A helical minibinder and its variants against a bacterial DsrE family protein

The target, a bacterial DsrE family protein: MKKILIILLLACAILHAEEETAQVVYDLTTGNLKTFERKLLKGVVANKAHYEGKLKELNVVVVIHGGAYKFFTKDPIHSIFKRDNALMENHKTLAKRIKSMVKNYDVEFLMCGAGMSKNKLQAKDIYSFVKIIPNSTIGLIDKQNEGYAYIPIGD

The starting binder, 64 residues long: MSEILAALYAMSDEDLEIFAEILRRAIDALSRGPPSEDSDRIIRQGKLTIKAIDMIIAENAAAQ

A model of the two together, with the target as the first chain:
């Protein structure tokens, strides 16, 4: 009885608690595979785990531009990125890890549309879960005005 | 929210496992029902609490 009452009181406290969140927008410009893996792919998982341990959700948005287009190209073998050896060796594994960022970690990916033509990319060449936005500057402004912390990931 | 986390740390691993199971069953029931803003919020908070419980149990196991 005493244990059940304590558990019920805790459940009631959770139901009435204000939902606590943190939010971050990553300004992703790096074209370096090791930097991308360490700072974004591993970093998001570690940072989410940190906040989850404090009963907080971390909302993650990634704005893709600069040198980072290659990592979100469905078929990099048939792209201008085909001579990037690190990408060619790793793109199948990267595809799985990036899809996991969306499916398991609720990461939102936004790609700068303005830079796509310079990279010889059309919307069909990009993973379907990536939202194309007019440009990265607007995406970064909007998220920061919504209260997202800003963290750059570049070279 | 810090008060909730302190309460979880005060619980035994056995009691944490019981609480996590209660939360899982509640989430499952709500997920099968009609969606609403309230049910979605409860599901999110319940899942977050289960993750925190799992981390506490893992910490306690590592401290042995």
């Amino acid at each position: 009885m005493k244990k059940i009452l304590i558990i019920l009181l805790l459940a009631c406290a959770i139901l009435h608690a204000e939902e606590e969140t943190a939010q971050v927008v990553y300004d992703l410009t790096t074209g370096n595979l090791k930097t991308f893996e360490r700072k974004l792919l591993k970093g998001v998982v570690a940072n989410k785990a940190h906040y989850e341990g404090k009963l907080k959700e971390l909302n993650v948005v990634v704005v893709i531009h600069g040198g980072a287009y290659k990592f979100f190209t469905k078929d990099p073998i048939h792209s201008i990125f085909k001579r990037d050896n690190a990408l060619m060796e790793n793109h199948k594994t990267l595809a799985k890890r990036i899809k996991s960022m969306v499916k398991n970690y609720d990461v939102e990916f936004l790609m700068c549309g303005a830079g796509m033509s310079k990279n010889k990319l059309q919307a069909k060449d990009i993973y379907s879960f990536v939202k194309i936005i007019p440009n990265s500057t607007i995406g970064l402004i909007d998220k920061q005005n919504e209260g997202y912390a800003y963290i750059p990931i570049g070279d | 929210m810090s008060e909730i986390l302190a309460a979880l740390y005060a619980m035994s691993d056995e009691d944490l496992e019981i609480f996590a199971e209660i939360l899982r069953r509640a989430i499952d029931a709500l997920s099968r029902g009609p969606p609403s803003e309230d049910s979605d919020r409860i599901i999110r908070q319940g899942k977050l609490t289960i993750k925190a419980i799992d981390m506490i149990i893992a910490e306690n196991a590592a401290a042995q």

The site includes a largely hydrophobic helical stretch of the target, where K3 precedes I4, I7, L8, L10, A11, I14 and L15. Beyond it lie H16, A17 and the acidic run E18 to E20. A second segment, E52 to E57, places G53 and L55 among charged residues.

All structures and effects on binding described here are computed, not measured. Mutations are made in the binder, and each variant is ranked against the working design, the best sequence up to that point.

F19Y, in the binder's second helix, is predicted to be harmful. It adds a hydroxyl to an aromatic ring, but neither the start nor the variant can be placed reliably on the target, so contacts offer no explanation.

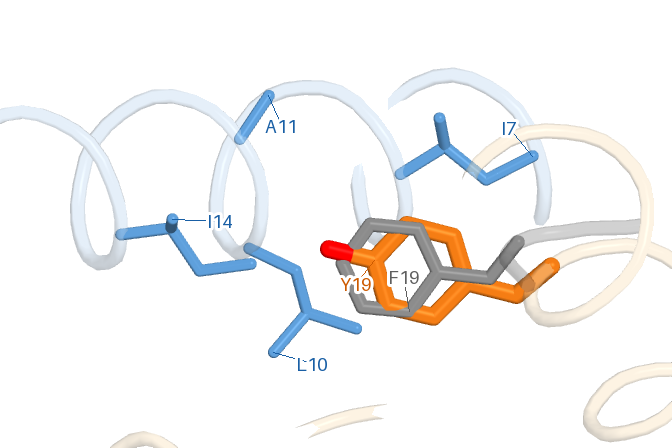
F19Y with target I7, L10, A11 and I14, showing the old side chain in gray, the new one in orange and target residues in blue. Here and below, any dashes link polar atoms that lie close in one sampled model; a bond that most other predictions lack is treated as absent in the text.

L5F+A7S also comes out behind in the prediction. Both mutations lie in the first helix, one adding bulk and the other polarity. The binding mode remains uncertain, and their effects cannot be separated.

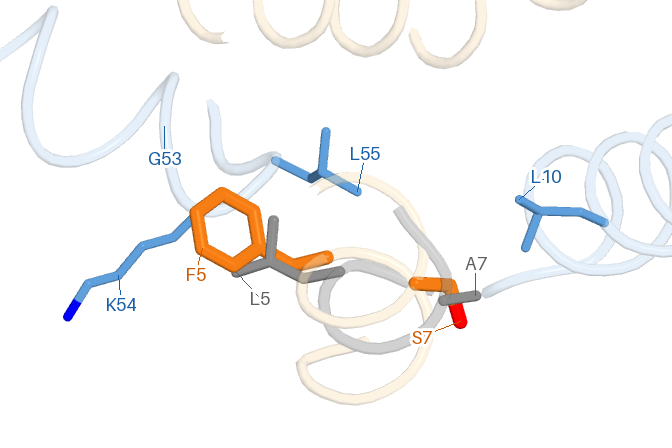
L5F+A7S with target L10, G53, K54 and L55.

D15L is predicted to be neutral. Exchanging a charge for a hydrophobic group in the second helix still yields no well-defined complex, and the start remains the working design.

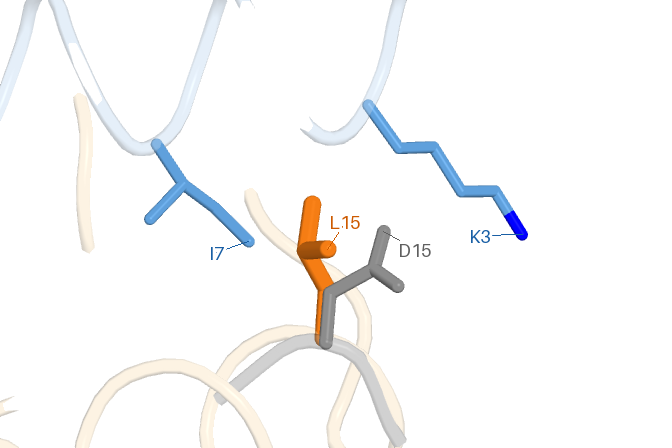
D15L with target K3 and I7.

M1S+I42S is computed to be highly favorable and becomes the working design. The binder now takes a definite position on the target. Its S1, in the terminal loop, hydrogen-bonds to target E20, while S42, in the third helix, rests against target L15 and hydrogen-bonds to its backbone. Small hydroxyl-bearing residues may allow a close polar fit that the larger hydrophobic ones did not, although neither mutation can be credited alone.

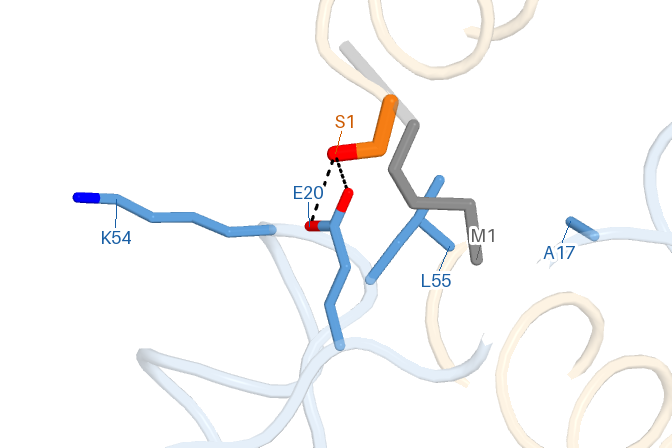
M1S with target A17, E20, K54 and L55.

A26G+Q45I is predicted to be severely damaging. In the second helix, binder A26 grazes target L15, whereas glycine makes no lasting contact. In the third, isoleucine keeps the contacts of Q45 with target I14 and E19 and adds A17. Glycine may destabilize its helix, or isoleucine may suit the acidic surroundings poorly; the pair leaves the cause open.

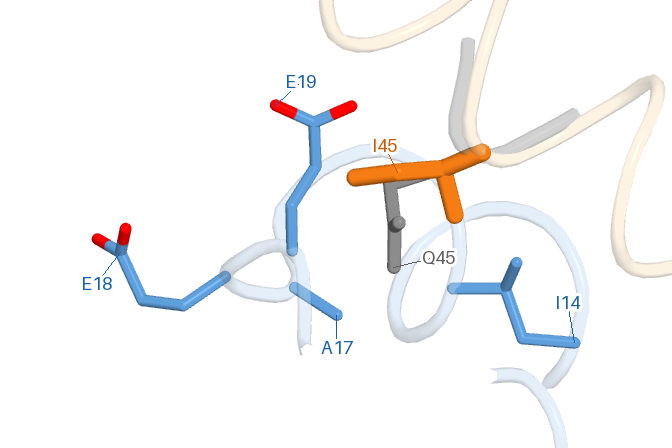
Q45I with target I14, A17, E18 and E19.

D15W is predicted to be tolerated, with no gain, and is not kept. The aspartate forms a salt bridge with target K3. Tryptophan gives up that pairing but lies against both K3 and I7 of the target, so nonpolar contact may offset the lost attraction.

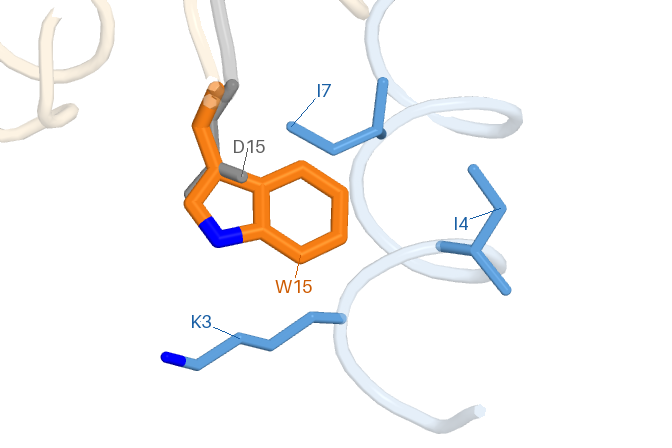
D15W with target K3, I4 and I7.

A52V, in the third helix, comes out ahead in the prediction and is carried forward. Alanine touches target L55, and valine reaches G53 as well. Elsewhere, binder D15 gains contact with target I7. Glycine leaves the target backbone exposed, and the extra methyl groups of valine plausibly fill the space above it.

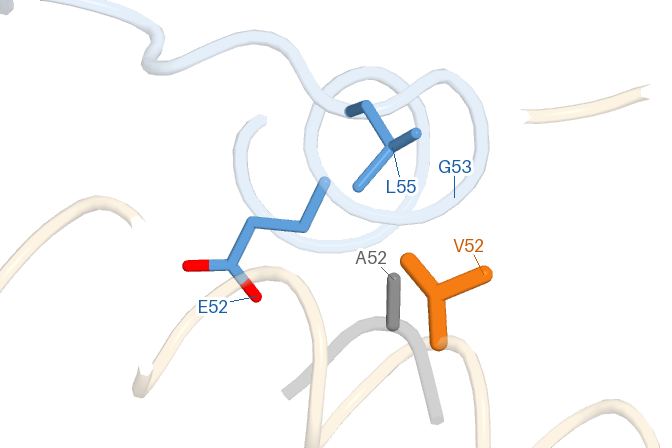
A52V with target E52, G53 and L55.

In the same helix, R41Q is computed to be unfavorable. Glutamine, like arginine, lies against target E19, and it adds a hydrogen bond to the backbone of target A17. These contacts do not account for the decline.

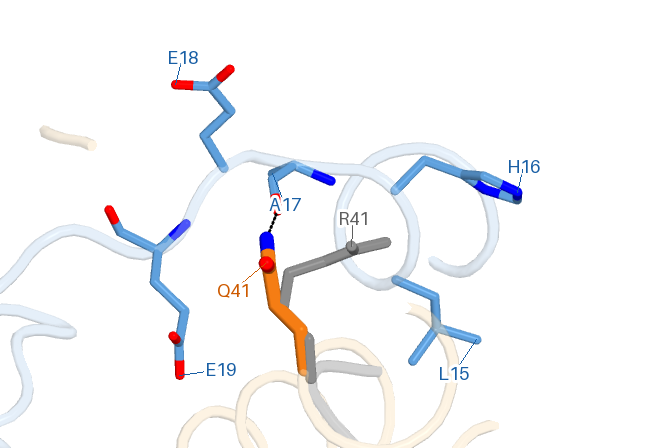
R41Q with target L15 through E19.

T49W, also in the third helix, is predicted to be deleterious. Tryptophan retains the threonine's contact with target I14 and extends to L55, and binder L23 also meets I14. However, binder I4 loses both of those target residues, and the backbone hydrogen bond between binder S1 and target E20 disappears. The large ring seems to gain its surface by displacing the binder's own N-terminus.

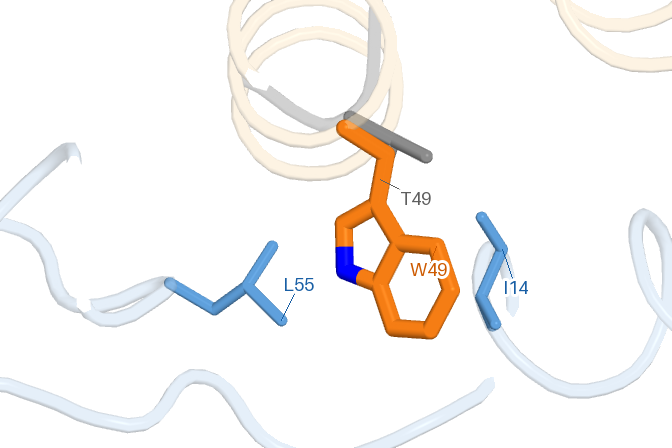
T49W with target I14 and L55.

F19L is predicted to be beneficial and joins the working design. Leucine meets the same target residues as phenylalanine: I7, L10, A11 and I14. Meanwhile binder A7 gains contact with target L10, and binder M11 parts from target I7. A smaller, still nonpolar side chain may let the helices settle together more comfortably. This would fit the earlier result for the larger, more polar tyrosine.

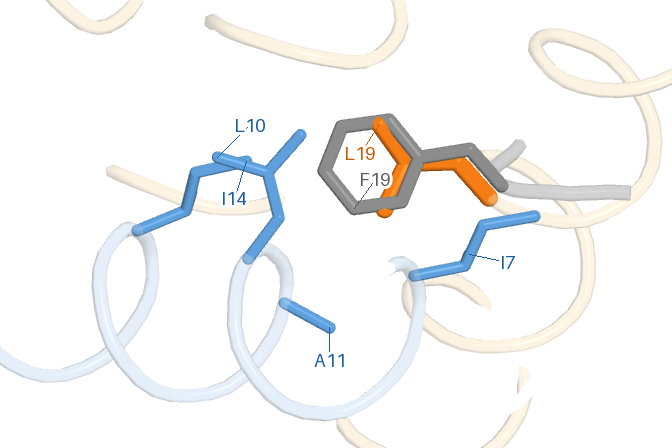
F19L with target I7, L10, A11 and I14.

One turn along the second helix, L23W falls far behind in the prediction. Leucine sits against target A11, I14 and L15, and tryptophan loses A11. Binder L19 also separates from target I14, S1 from target L55, and S42 loses its hydrogen bond to target L15. A new salt bridge from binder E14 to target K3 and contact between binder K51 and target E52 do not compensate. The indole is probably too bulky for the center of the interface.

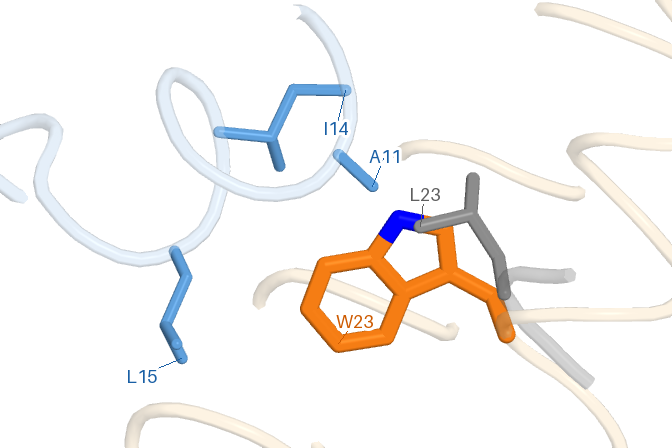
L23W with target A11, I14 and L15.

S1M+T49Y is predicted to be harmful. Methionine makes no persistent contact where serine engaged target E20 and L55. Tyrosine adds target L55 to the threonine's contact with I14, while binder I4 loses both and binder A7 leaves target L10. The resemblance to T49W suggests crowding, but either mutation could be responsible.

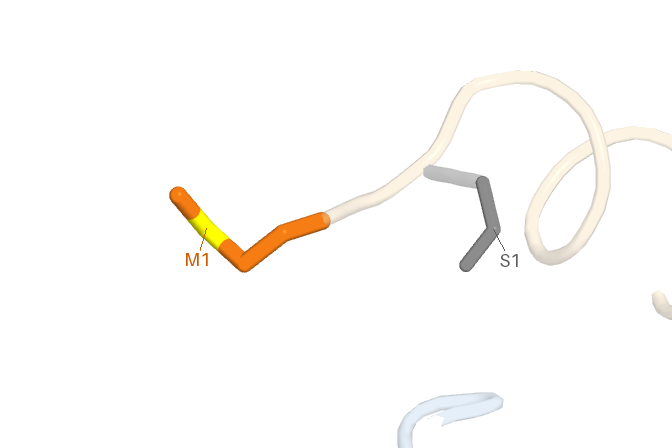
S1M, with the previous binder superimposed on the new pose.

T49H is predicted to be harmless but no better, so threonine stays. Histidine also spans target I14 and L55, this time without dislodging binder I4, perhaps because its ring is smaller. Contacts from binder A7 to target L10 and from binder L48 to target E57 are lost, which may cancel any benefit.

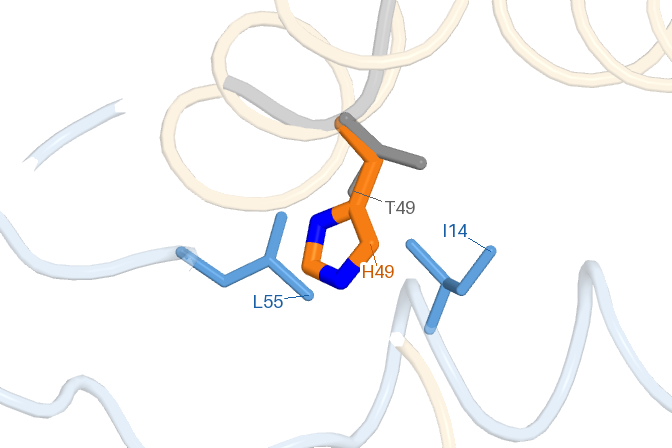
T49H with target I14 and L55.

I4V, in the first helix, leaves the prediction essentially unchanged and is not adopted. Valine is shorter by a carbon yet still reaches target I14 and L55, apparently doing the same job, although binder A7 slips away from target L10.

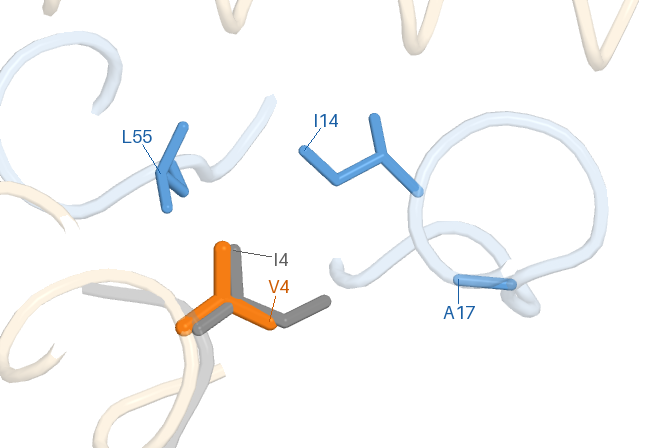
I4V with target I14, A17 and L55.

For Q45R, the predicted effect is neutral, and glutamine is retained. Arginine preserves the contact with target E19 and adds a hydrogen bond to the backbone of target L55. The cost of ordering and desolvating a long side chain may absorb what that bond provides.

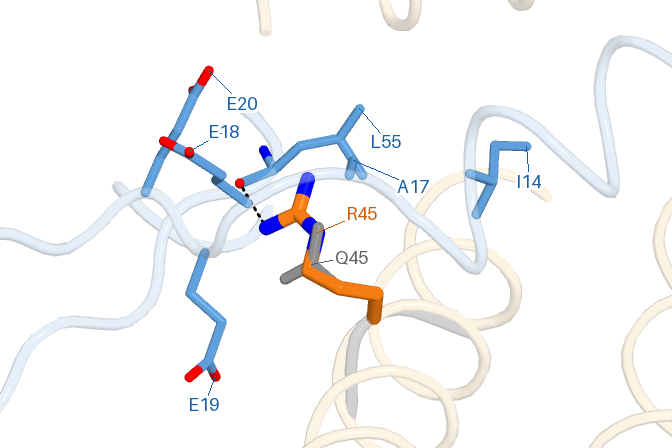
Q45R with target I14, A17 through E20, and L55.

R41N is predicted to be tolerated, without improving on the working design. Here arginine hydrogen-bonds to the backbone of target L15 and A17 and touches E19, whereas asparagine keeps only the bond to A17. Binder Q45 shifts from target E19 to A17, and binder S1 leaves target L55. Since asparagine is also uncharged, charge loss alone is a poor explanation for R41Q, though the two were tested in different backgrounds.

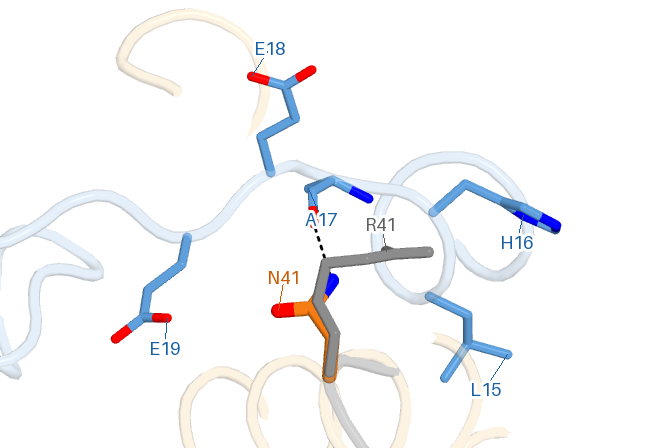
R41N with target L15 through E19.

The best design of the series is M1S+F19L+I42S+A52V, which comes out far ahead of the start in the prediction and has a confidently modelled interface: SSEILAALYAMSDEDLEILAEILRRAIDALSRGPPSEDSDRSIRQGKLTIKVIDMIIAENAAAQ

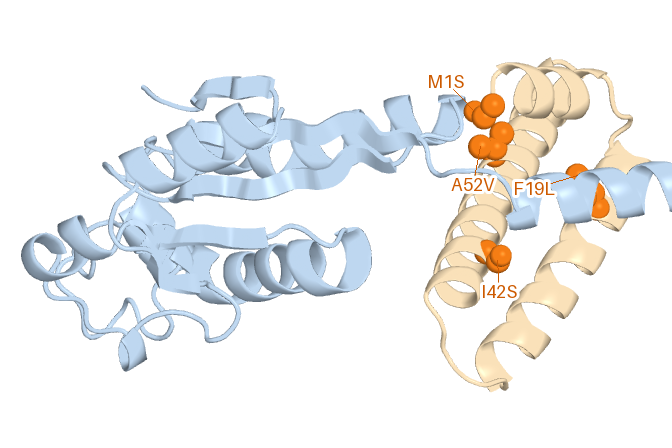
The final complex, with the target in pale blue, the binder in pale orange and side chains that differ from the start as orange spheres.

The predictions favor a binder that covers the target's hydrophobic helix with medium-sized aliphatic side chains, here I18, L19, I22 and L23, with leucine preferred to phenylalanine at 19. Binder I4, L5, L48, V52 and M55 cover the region around target G53 and L55. Valine is preferred to alanine at 52 and serves about as well as isoleucine at 4.

Around this core, the predictions favor serines at binder positions 1 and 42, introduced as a pair, which hydrogen-bond to target E20 and the L15 backbone. Binder D15, R44 and K51 form salt bridges with target K3, E19 and E52, respectively, although the charge at 15 appears dispensable. Binder position 41 accepts arginine or asparagine, while glutamine fares worse, and position 45 accepts glutamine or arginine.

The predictions argue against tryptophan at binder positions 23 and 49, the latter being better served by threonine or histidine, and against the pairs A26G+Q45I and S1M+T49Y. Added bulk appears to help where it fills free space, and to hurt where it displaces neighbors that already hold the target.